The target is an EthD domain-containing protein.

Target sequence: MHKLVILVEPLDDEQAFDDIWPHFLHLSERMPGLQREATCRVEDVLYGRYQLAFIHELYFESAAAIQAAMISPDGQAAGELLQKMTAGRMTLLIADHKEDELENIRKYHQPANSDDRTRRA

Starting nanobody (VHH) sequence: DVQLVESGGGLVQPGGSLRLSCAASGRTLSDYLMGWFRQAPGKEREFIGAILWSSGETYYALSEKGRFTISRDNSKNTLYLQMNSLRPEDTAVYYCAAFEYRKAWFGPEKYWGQGTLVTVSS

Structure prediction before any mutation:
Amino acid sequence: MHKLVILVEPLDDEQAFDDIWPHFLHLSERMPGLQREATCRVEDVLYGRYQLAFIHELYFESAAAIQAAMISPDGQAAGELLQKMTAGRMTLLIADHKEDELENIRKYHQPANSDDRTRRA
Amino acid sequence: DVQLVESGGGLVQPGGSLRLSCAASGRTLSDYLMGWFRQAPGKEREFIGAILWSSGETYYALSEKGRFTISRDNSKNTLYLQMNSLRPEDTAVYYCAAFEYRKAWFGPEKYWGQGTLVTVSS
Repeated sequence: MHKLVILVEPLDDEQAFDDIWPHFLHLSERMPGLQREATCRVEDVLYGRYQLAFIHELYFESAAAIQAAMISPDGQAAGELLQKMTAGRMTLLIADHKEDELENIRKYHQPANSDDRTRRA
Repeated sequence: DVQLVESGGGLVQPGGSLRLSCAASGRTLSDYLMGWFRQAPGKEREFIGAILWSSGETYYALSEKGRFTISRDNSKNTLYLQMNSLRPEDTAVYYCAAFEYRKAWFGPEKYWGQGTLVTVSS
């Protein structure tokens, strides 16, 4: 599974961003192939050189699916709106997303022996 | 500096087939994501599908899966849309477009053809 990740820096006018955000969601949620989305407001930056205020993730089956969604009419409109509402103070990236459930990890976790094999990491 | 010219549109009966062509010139397409779109009168432009030129990897909108096939011919610098089992609802102007890969939202280079009309009528 791949995701388009939108990282937003602290903005001068957070109210303007918040006022437009529902419209961005309306457009981005209509993009073909979107499977899941996630939104995080950054509460604290514990270490690093970059300040971030907001994270939004859009999940797709592949990197090609992300690009196809981005060229769709709703994708193009969403991108234009995002540029306006952030004044370009954001970073876009495509990531290969992998996750595992803690419950699954615990189910298969055993001390390794020379004859034994763990089925999950 | 990419020029795109669609062809192959016309009048076809329901259940028929057409193959649309999009001839590209001006640049190599190796860095481009090529898309097919359509727009019926009074409606918003609709995404059909796309092909990443370098790999030939395709992606289709769910509503058109199975009836339409996107392909390309590197030697002719040409994109194709094979449309089968056509219905009156497929009546629209069909467009091809080229988007620089990984710059689809904020890249300066987006190129569109002039469109070719497809009419599906009994």

All structures and binding outcomes here are computational predictions, and none comes from an assay.

The first candidate carries E57D, which shortens a CDR2 glutamate that rests against target A64. It ranks about the same as the starting nanobody, which remains the reference, the design each new candidate is built on and compared with. The aspartate keeps the charge but makes no stable contact, suggesting that this touch on target A64 contributes little.

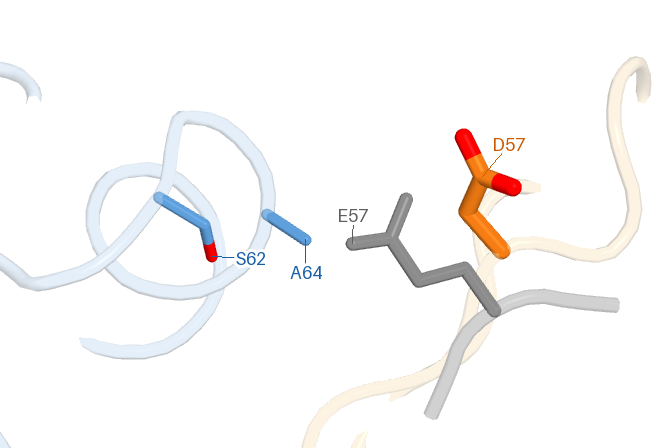
E57D beside target S62 and A64, with the old side chain in gray, the new one in orange and target residues in blue. Each close-up shows one of several predicted models, with close polar atoms joined by dashes; the text follows the consensus of the predictions, so the two can differ.

K110A replaces a CDR3 lysine that hydrogen-bonds to target Q76. Predicted binding is essentially unchanged, and the mutation is not kept. The alanine has no lasting contact with the target, while binder W105 picks up target M31. The lost bond may be worth little, as is common when a flexible polar side chain can bond to water instead.

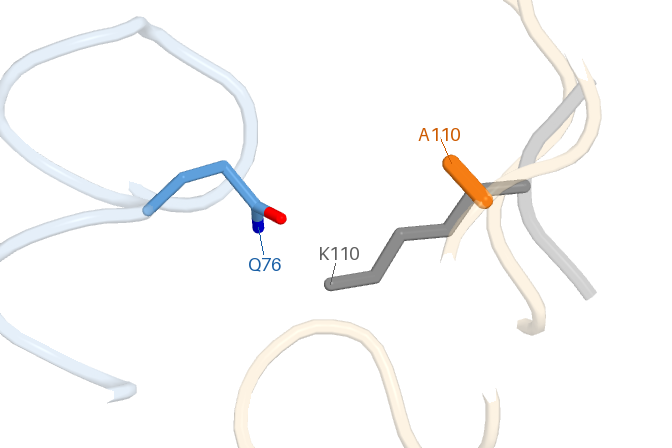
K110A shown with target Q76.

W105M changes a CDR3 tryptophan that lies against target L4, F24, M70, G75, G79, L82 and L92 and hydrogen-bonds to the backbone of M70 and G75. This candidate is predicted to bind more weakly. Methionine touches target M70, G75, A78 and G79, but loses the leucines, the phenylalanine and the hydrogen bonds. Although hydrophobic, its slim chain probably cannot fill the space that the broad indole ring occupies.

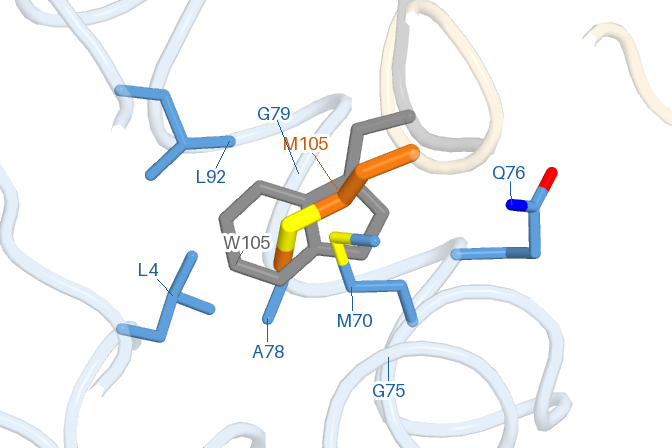
W105M among target L4, M70, G75, Q76, A78, G79 and L92.

G35N adds a side chain to a CDR1 glycine that only grazes target I71. The candidate ranks worse than the reference. Asparagine makes no more of that contact, and the binder's framework residues F37 and F47 both lose target I71, with F47 also leaving target P32. Despite some gains elsewhere, the added bulk seems to disturb the neighboring aromatic rings.

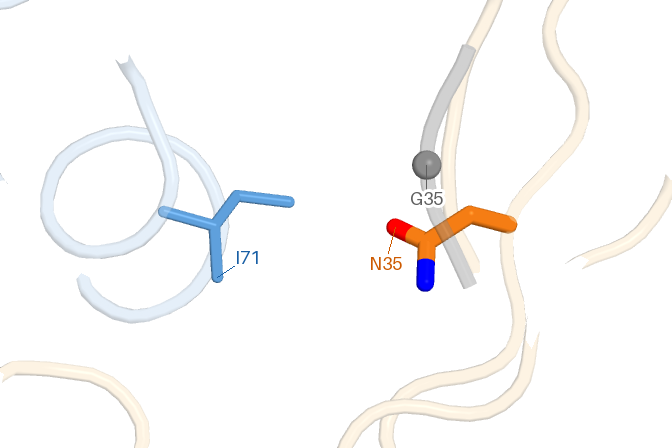
G35N next to target I71.

The next candidate combines G35R/Y59H/F99D. In the reference, binder G35 brushes target I71 and F99 in CDR3 presses on it, while Y59 in CDR2 contacts target A65 and A68 and hydrogen-bonds to the backbone of target G33. Predicted binding is far weaker. No reliable bound arrangement emerges, so the new contacts are unknown. Placing charges around the hydrophobic target I71 is a plausible cause, but the mutations cannot be judged separately.

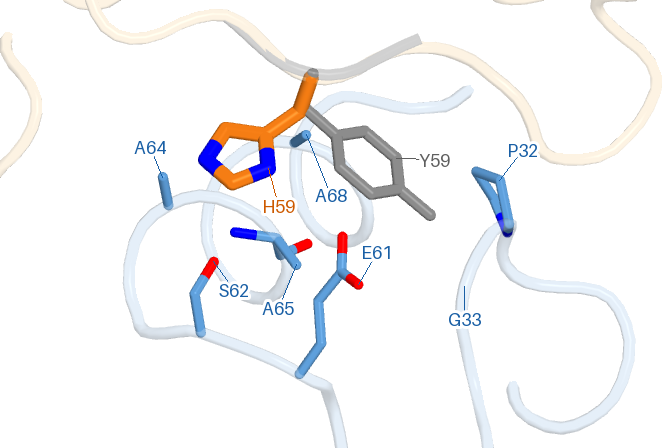
Y59H overlaid on the reference pose, near target P32, G33, A65 and A68.

Y59M/W105Q/F106I alters the same tyrosine, the tryptophan lodged among target M70 and nearby leucines, and the adjacent CDR3 phenylalanine, which contacts target Q83, M90 and L92. The candidate underperforms by a wide margin in silico and cannot be placed on the target with confidence. Removing three aromatic side chains together probably sacrifices too much fitted nonpolar surface.

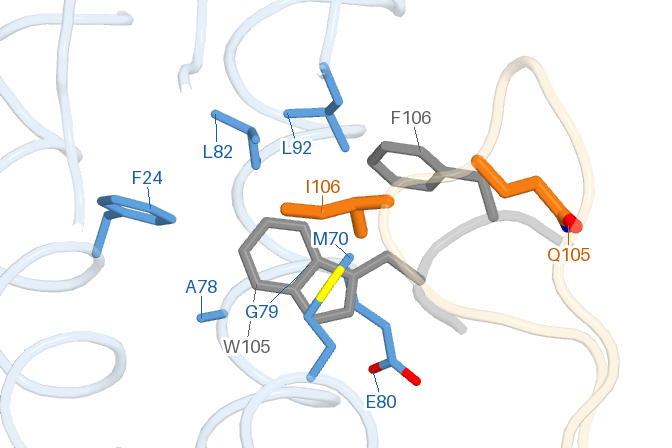
W105Q/F106I overlaid on the reference pose, with target F24, M70, G79, L82 and L92.

K103R/A104I/K110P lies entirely in CDR3. Binder K103 has only a glancing contact with target Q67, and binder A104 touches target M70. Both the backbone of A104 and residue K110 hydrogen-bond to target Q76. This candidate is predicted to bind more tightly and becomes the reference, with all three mutations carried forward.

Binder I104 keeps the alanine's interactions and also reaches target Q67 and I71, whereas R103 has no steady partner and P110 hardly meets target Q76. Elsewhere, binder F99 gains target Q76, binder F106 gains target L82, and binder Y101 forms a hydrogen bond to target Q67, although Y59 loses its bond to the target backbone. The isoleucine's larger nonpolar surface is a likely contributor, but this combination alone cannot establish that.

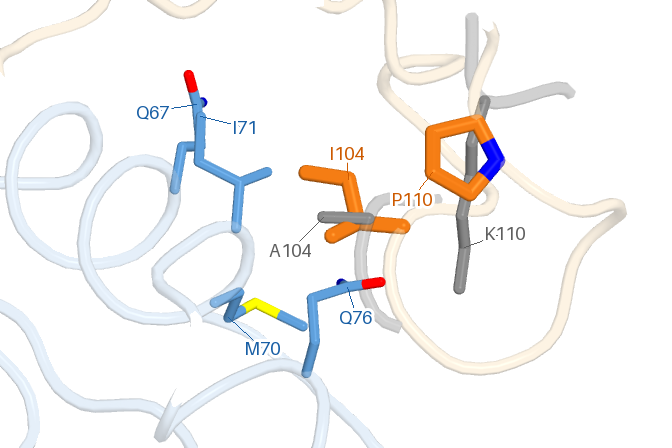
A104I/K110P with target Q67, M70, I71 and Q76.

W105M is now tried in the new reference, where the tryptophan contacts target L4, M70, G75, G79, L82 and L92 and retains its bonds to the target backbone. The candidate ranks far worse. Methionine reaches only target M70, G79 and L92, without hydrogen bonds, and binder F106 loses target L82. The changes elsewhere in CDR3 apparently do not relieve the dependence on tryptophan.

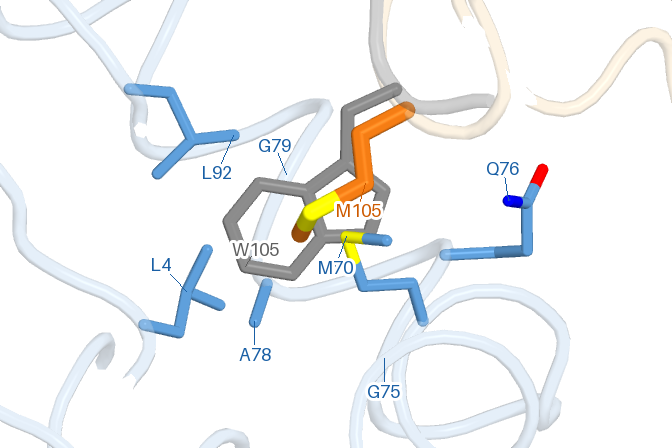
W105M surrounded by target L4, M70, G75, Q76, A78, G79 and L92.

P110F puts an aromatic ring in place of the proline that skims target Q76. The candidate is predicted to bind worse. Phenylalanine does settle against target Q76, but binder F99 loses its contact with that glutamine and binder I104 loses its backbone hydrogen bond to it. Binder F106 also leaves target L82. The new contact seems to displace interactions worth more than it supplies.

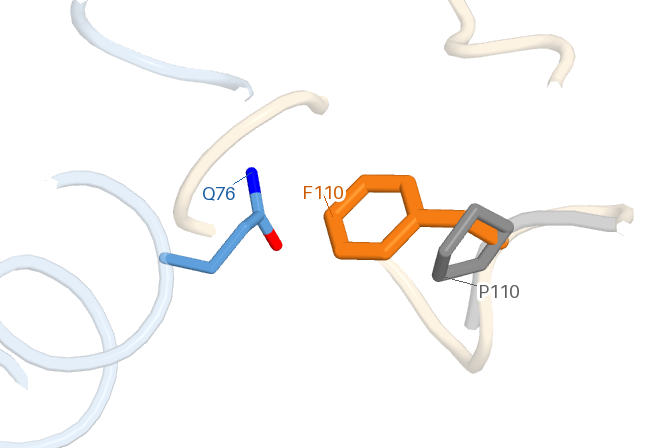
P110F beside target Q76.

I104A restores the original alanine, removing an isoleucine that spans target Q67, M70 and I71 while leaving binder R103 and P110 in place. Predicted binding is weaker, so the isoleucine stays. Alanine keeps target M70 and the backbone bond to target Q76 but gives up the other partners. Reverting one mutation separates it from its companions, and here it shows that isoleucine helps in the predictions, probably by covering more of the target helix.

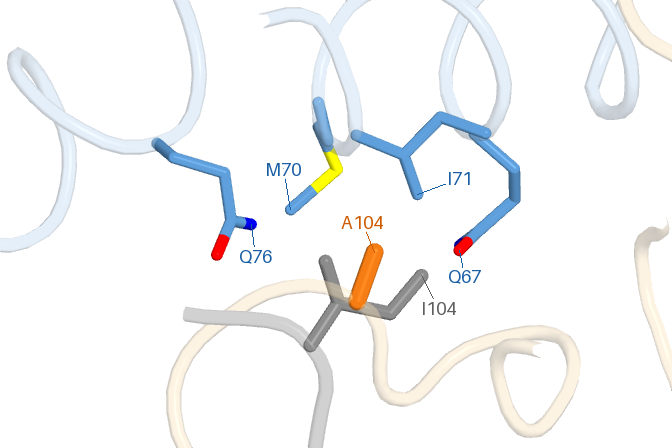
I104A facing target Q67, M70, I71 and Q76.

L52I/Y59E/F99G changes a CDR2 leucine that just reaches target Q67, the tyrosine on target A65 and A68, and the phenylalanine on target I71 and Q76. The candidate is predicted to bind much more weakly. The nanobody shifts on the target, with binder E59 now against target S62 and A64, the isoleucine making no stable contact and the glycine scarcely reaching target I71. Binder L33 and F47 lose target I71 too. The missing aromatic rings may unseat the interface, though no single mutation can be blamed.

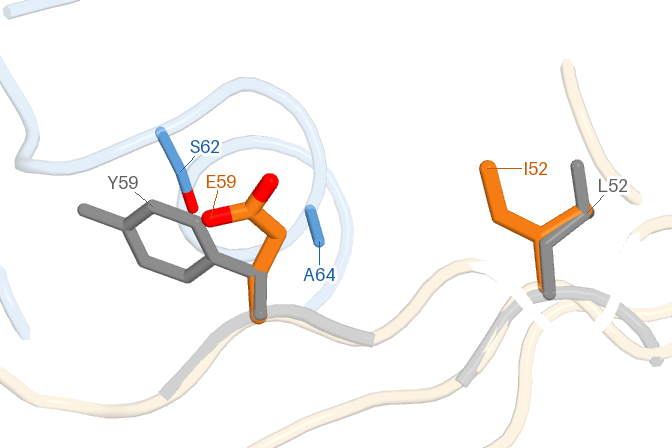
Y59E/L52I near target S62 and A64, with the reference binder overlaid on the candidate's pose.

F99M/W105L/P110T replaces the phenylalanine on target I71 and Q76, the tryptophan bonded to target M70 and G75, and the proline at the edge of target Q76. It ranks far worse, and the prediction gives no dependable pose. Methionine and leucine are both hydrophobic, so the result hints that ring shape and hydrogen bonding matter as well, although losing the proline could also alter the loop.

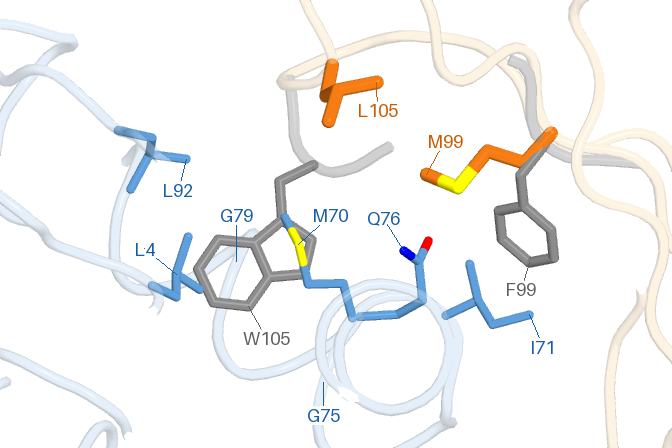
W105L/F99M overlaid on the reference pose, with target L4, M70, I71, G75, Q76 and L92.

F99S changes only the phenylalanine that lies against target I71 and Q76. Predicted binding is much weaker. Serine still touches target I71 but not Q76, binder F47 loses target I71 and S72, and binder Y101 loses its hydrogen bond to target Q67. Binder E44 also comes near the like-charged target D74. A small polar side chain probably covers the target isoleucine poorly and lets the surrounding contacts slip.

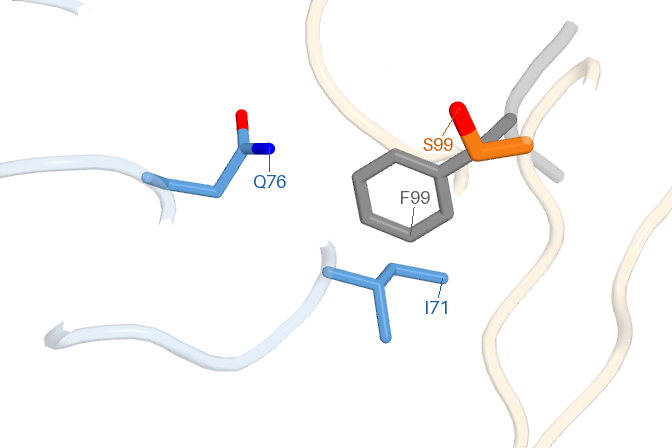
F99S with target I71 and Q76.

L33V shortens a CDR1 leucine that contacts target Q67 and I71. The candidate outperforms the reference in silico and takes its place. Valine keeps both partners, and in CDR2, A50 now meets target A68 while L52 settles on target A64 and Q67. Binder F37 loses target P73, and binder Y101 loses its hydrogen bond to target Q67, but binder E109 is no longer close to the like-charged target E80. The smaller hydrophobic side chain may let CDR2 sit closer to the helix.

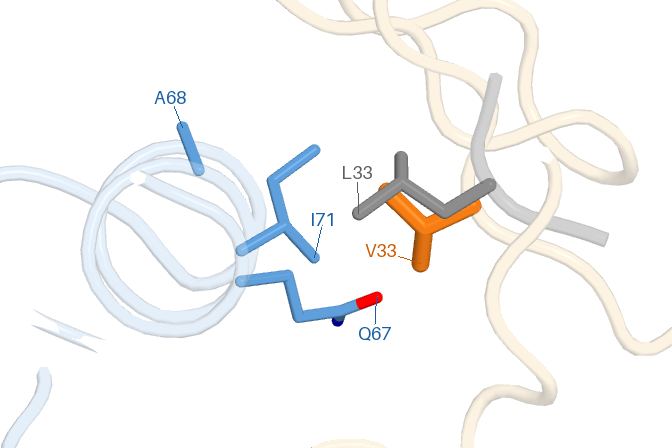
L33V beside target Q67, A68 and I71.

V33N exchanges that valine, which sits on target Q67 and I71, for a polar residue of similar size. The candidate is predicted to bind far worse. Asparagine contacts target Q67 and hydrogen-bonds to it, yet loses target I71, and binder L52 comes away from target A64 and Q67. The added bond apparently cannot repay the loss of nonpolar contact.

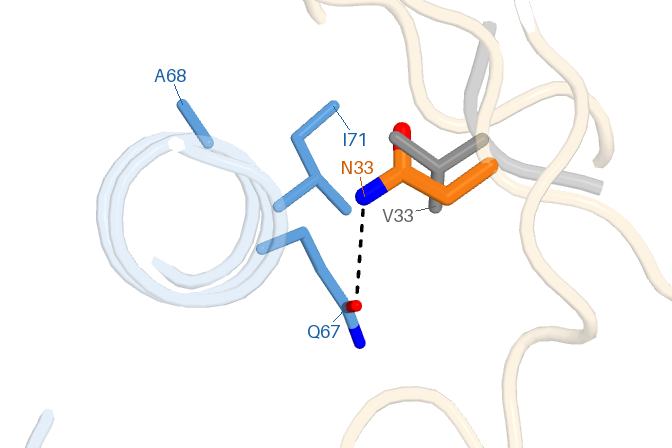
V33N beside target Q67, A68 and I71.

V33I/L52P/F99N alters the valine on target Q67 and I71, the leucine on target A64 and Q67, and the phenylalanine on target I71 and Q76. It ranks far below the reference. Isoleucine keeps the valine's partners, but proline retains only target A64 and asparagine only target I71. Binder I104 also loses its backbone bond to target Q76. A polar residue at binder position 99 could hurt, as serine does, and proline could strain CDR2, but their shares are unresolved.

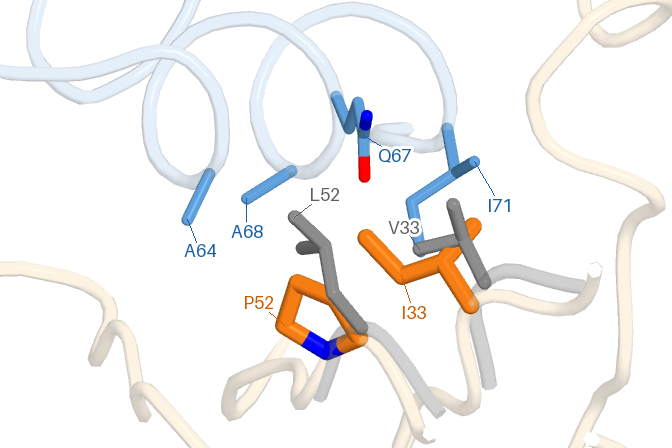
V33I/L52P along target A64, Q67, A68 and I71.

G35D introduces an acidic side chain at the glycine that lightly touches target I71. The candidate underperforms severely in silico. Aspartate makes fuller contact with target I71, but binder F47 loses target P32 and S72, and binder A50 loses target A68. As with G35N, crowding is a likely cause, and burying a charge against a nonpolar residue may add to the cost.

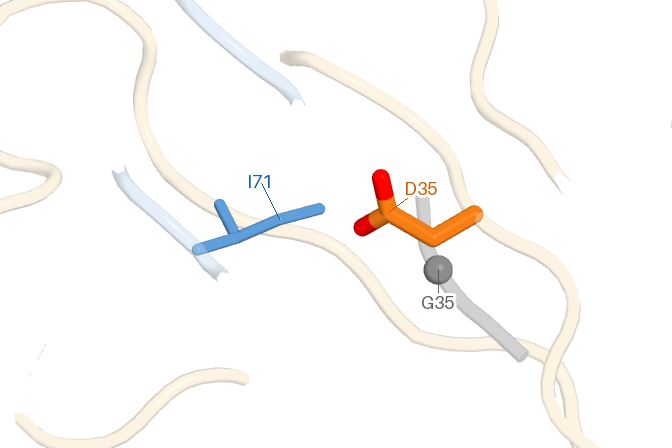
G35D next to target I71.

V33R/Y101R/I104S changes three residues that all contact target Q67. The valine and isoleucine also touch target I71, and the isoleucine reaches target M70. Predicted binding is far weaker, and no trustworthy placement of the nanobody is found. Two long, charged side chains and a small polar one are probably a poor match for this close-fitting patch, though there are no contacts to confirm it.

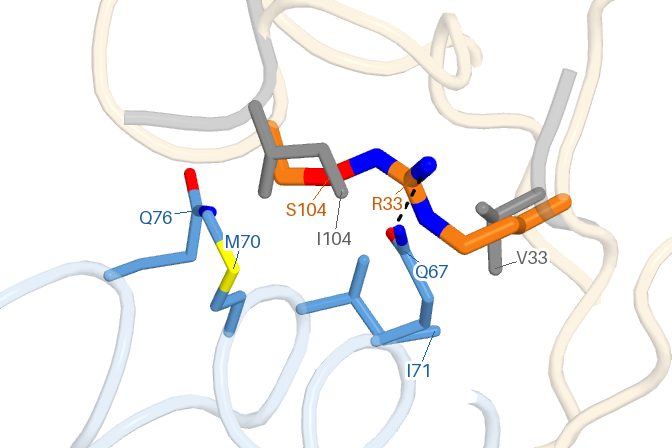
I104S/V33R with target Q67, M70, I71 and Q76.

The best design overall carries L33V/K103R/A104I/K110P. It is predicted to bind much more tightly than the starting nanobody, and its interface is modelled with confidence.

Final sequence: DVQLVESGGGLVQPGGSLRLSCAASGRTLSDYVMGWFRQAPGKEREFIGAILWSSGETYYALSEKGRFTISRDNSKNTLYLQMNSLRPEDTAVYYCAAFEYRRIWFGPEPYWGQGTLVTVSS

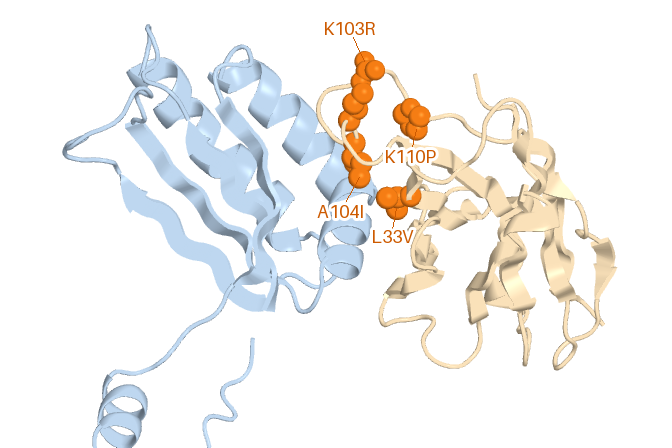
The final complex, with the target in pale blue, the binder in pale orange and side chains that differ from the start as orange spheres.

The predictions favor a binder that covers two neighboring patches with well-fitted hydrophobic side chains. One is lined by target L4, M70, G75, G79, L82 and L92. It prefers tryptophan at binder position 105, which offers a broad ring and hydrogen-bonds to the target backbone. Methionine is a poor substitute in both backgrounds tried. Binder F106 extends this contact to target Q83 and M90, although it is never changed alone.

The other patch is the helical surface around target Q67, A68 and I71. Here the predictions favor a compact valine at binder position 33, an aromatic phenylalanine at 99 and isoleucine over alanine at 104, with its backbone bonded to target Q76. Glycine at binder position 35 appears to leave room for framework F37 and F47, while A50, L52 and Y59 in CDR2 cover the adjoining stretch of helix.

Binder positions 57 and 110 tolerate the loss of their original contacts, though phenylalanine at 110 ranks worse than proline, and the separate value of R103 and P110 is unknown. The predictions argue against adding polar or charged side chains around target I71, shrinking binder F99 or W105, and gaining a contact at one position at the expense of its neighbors.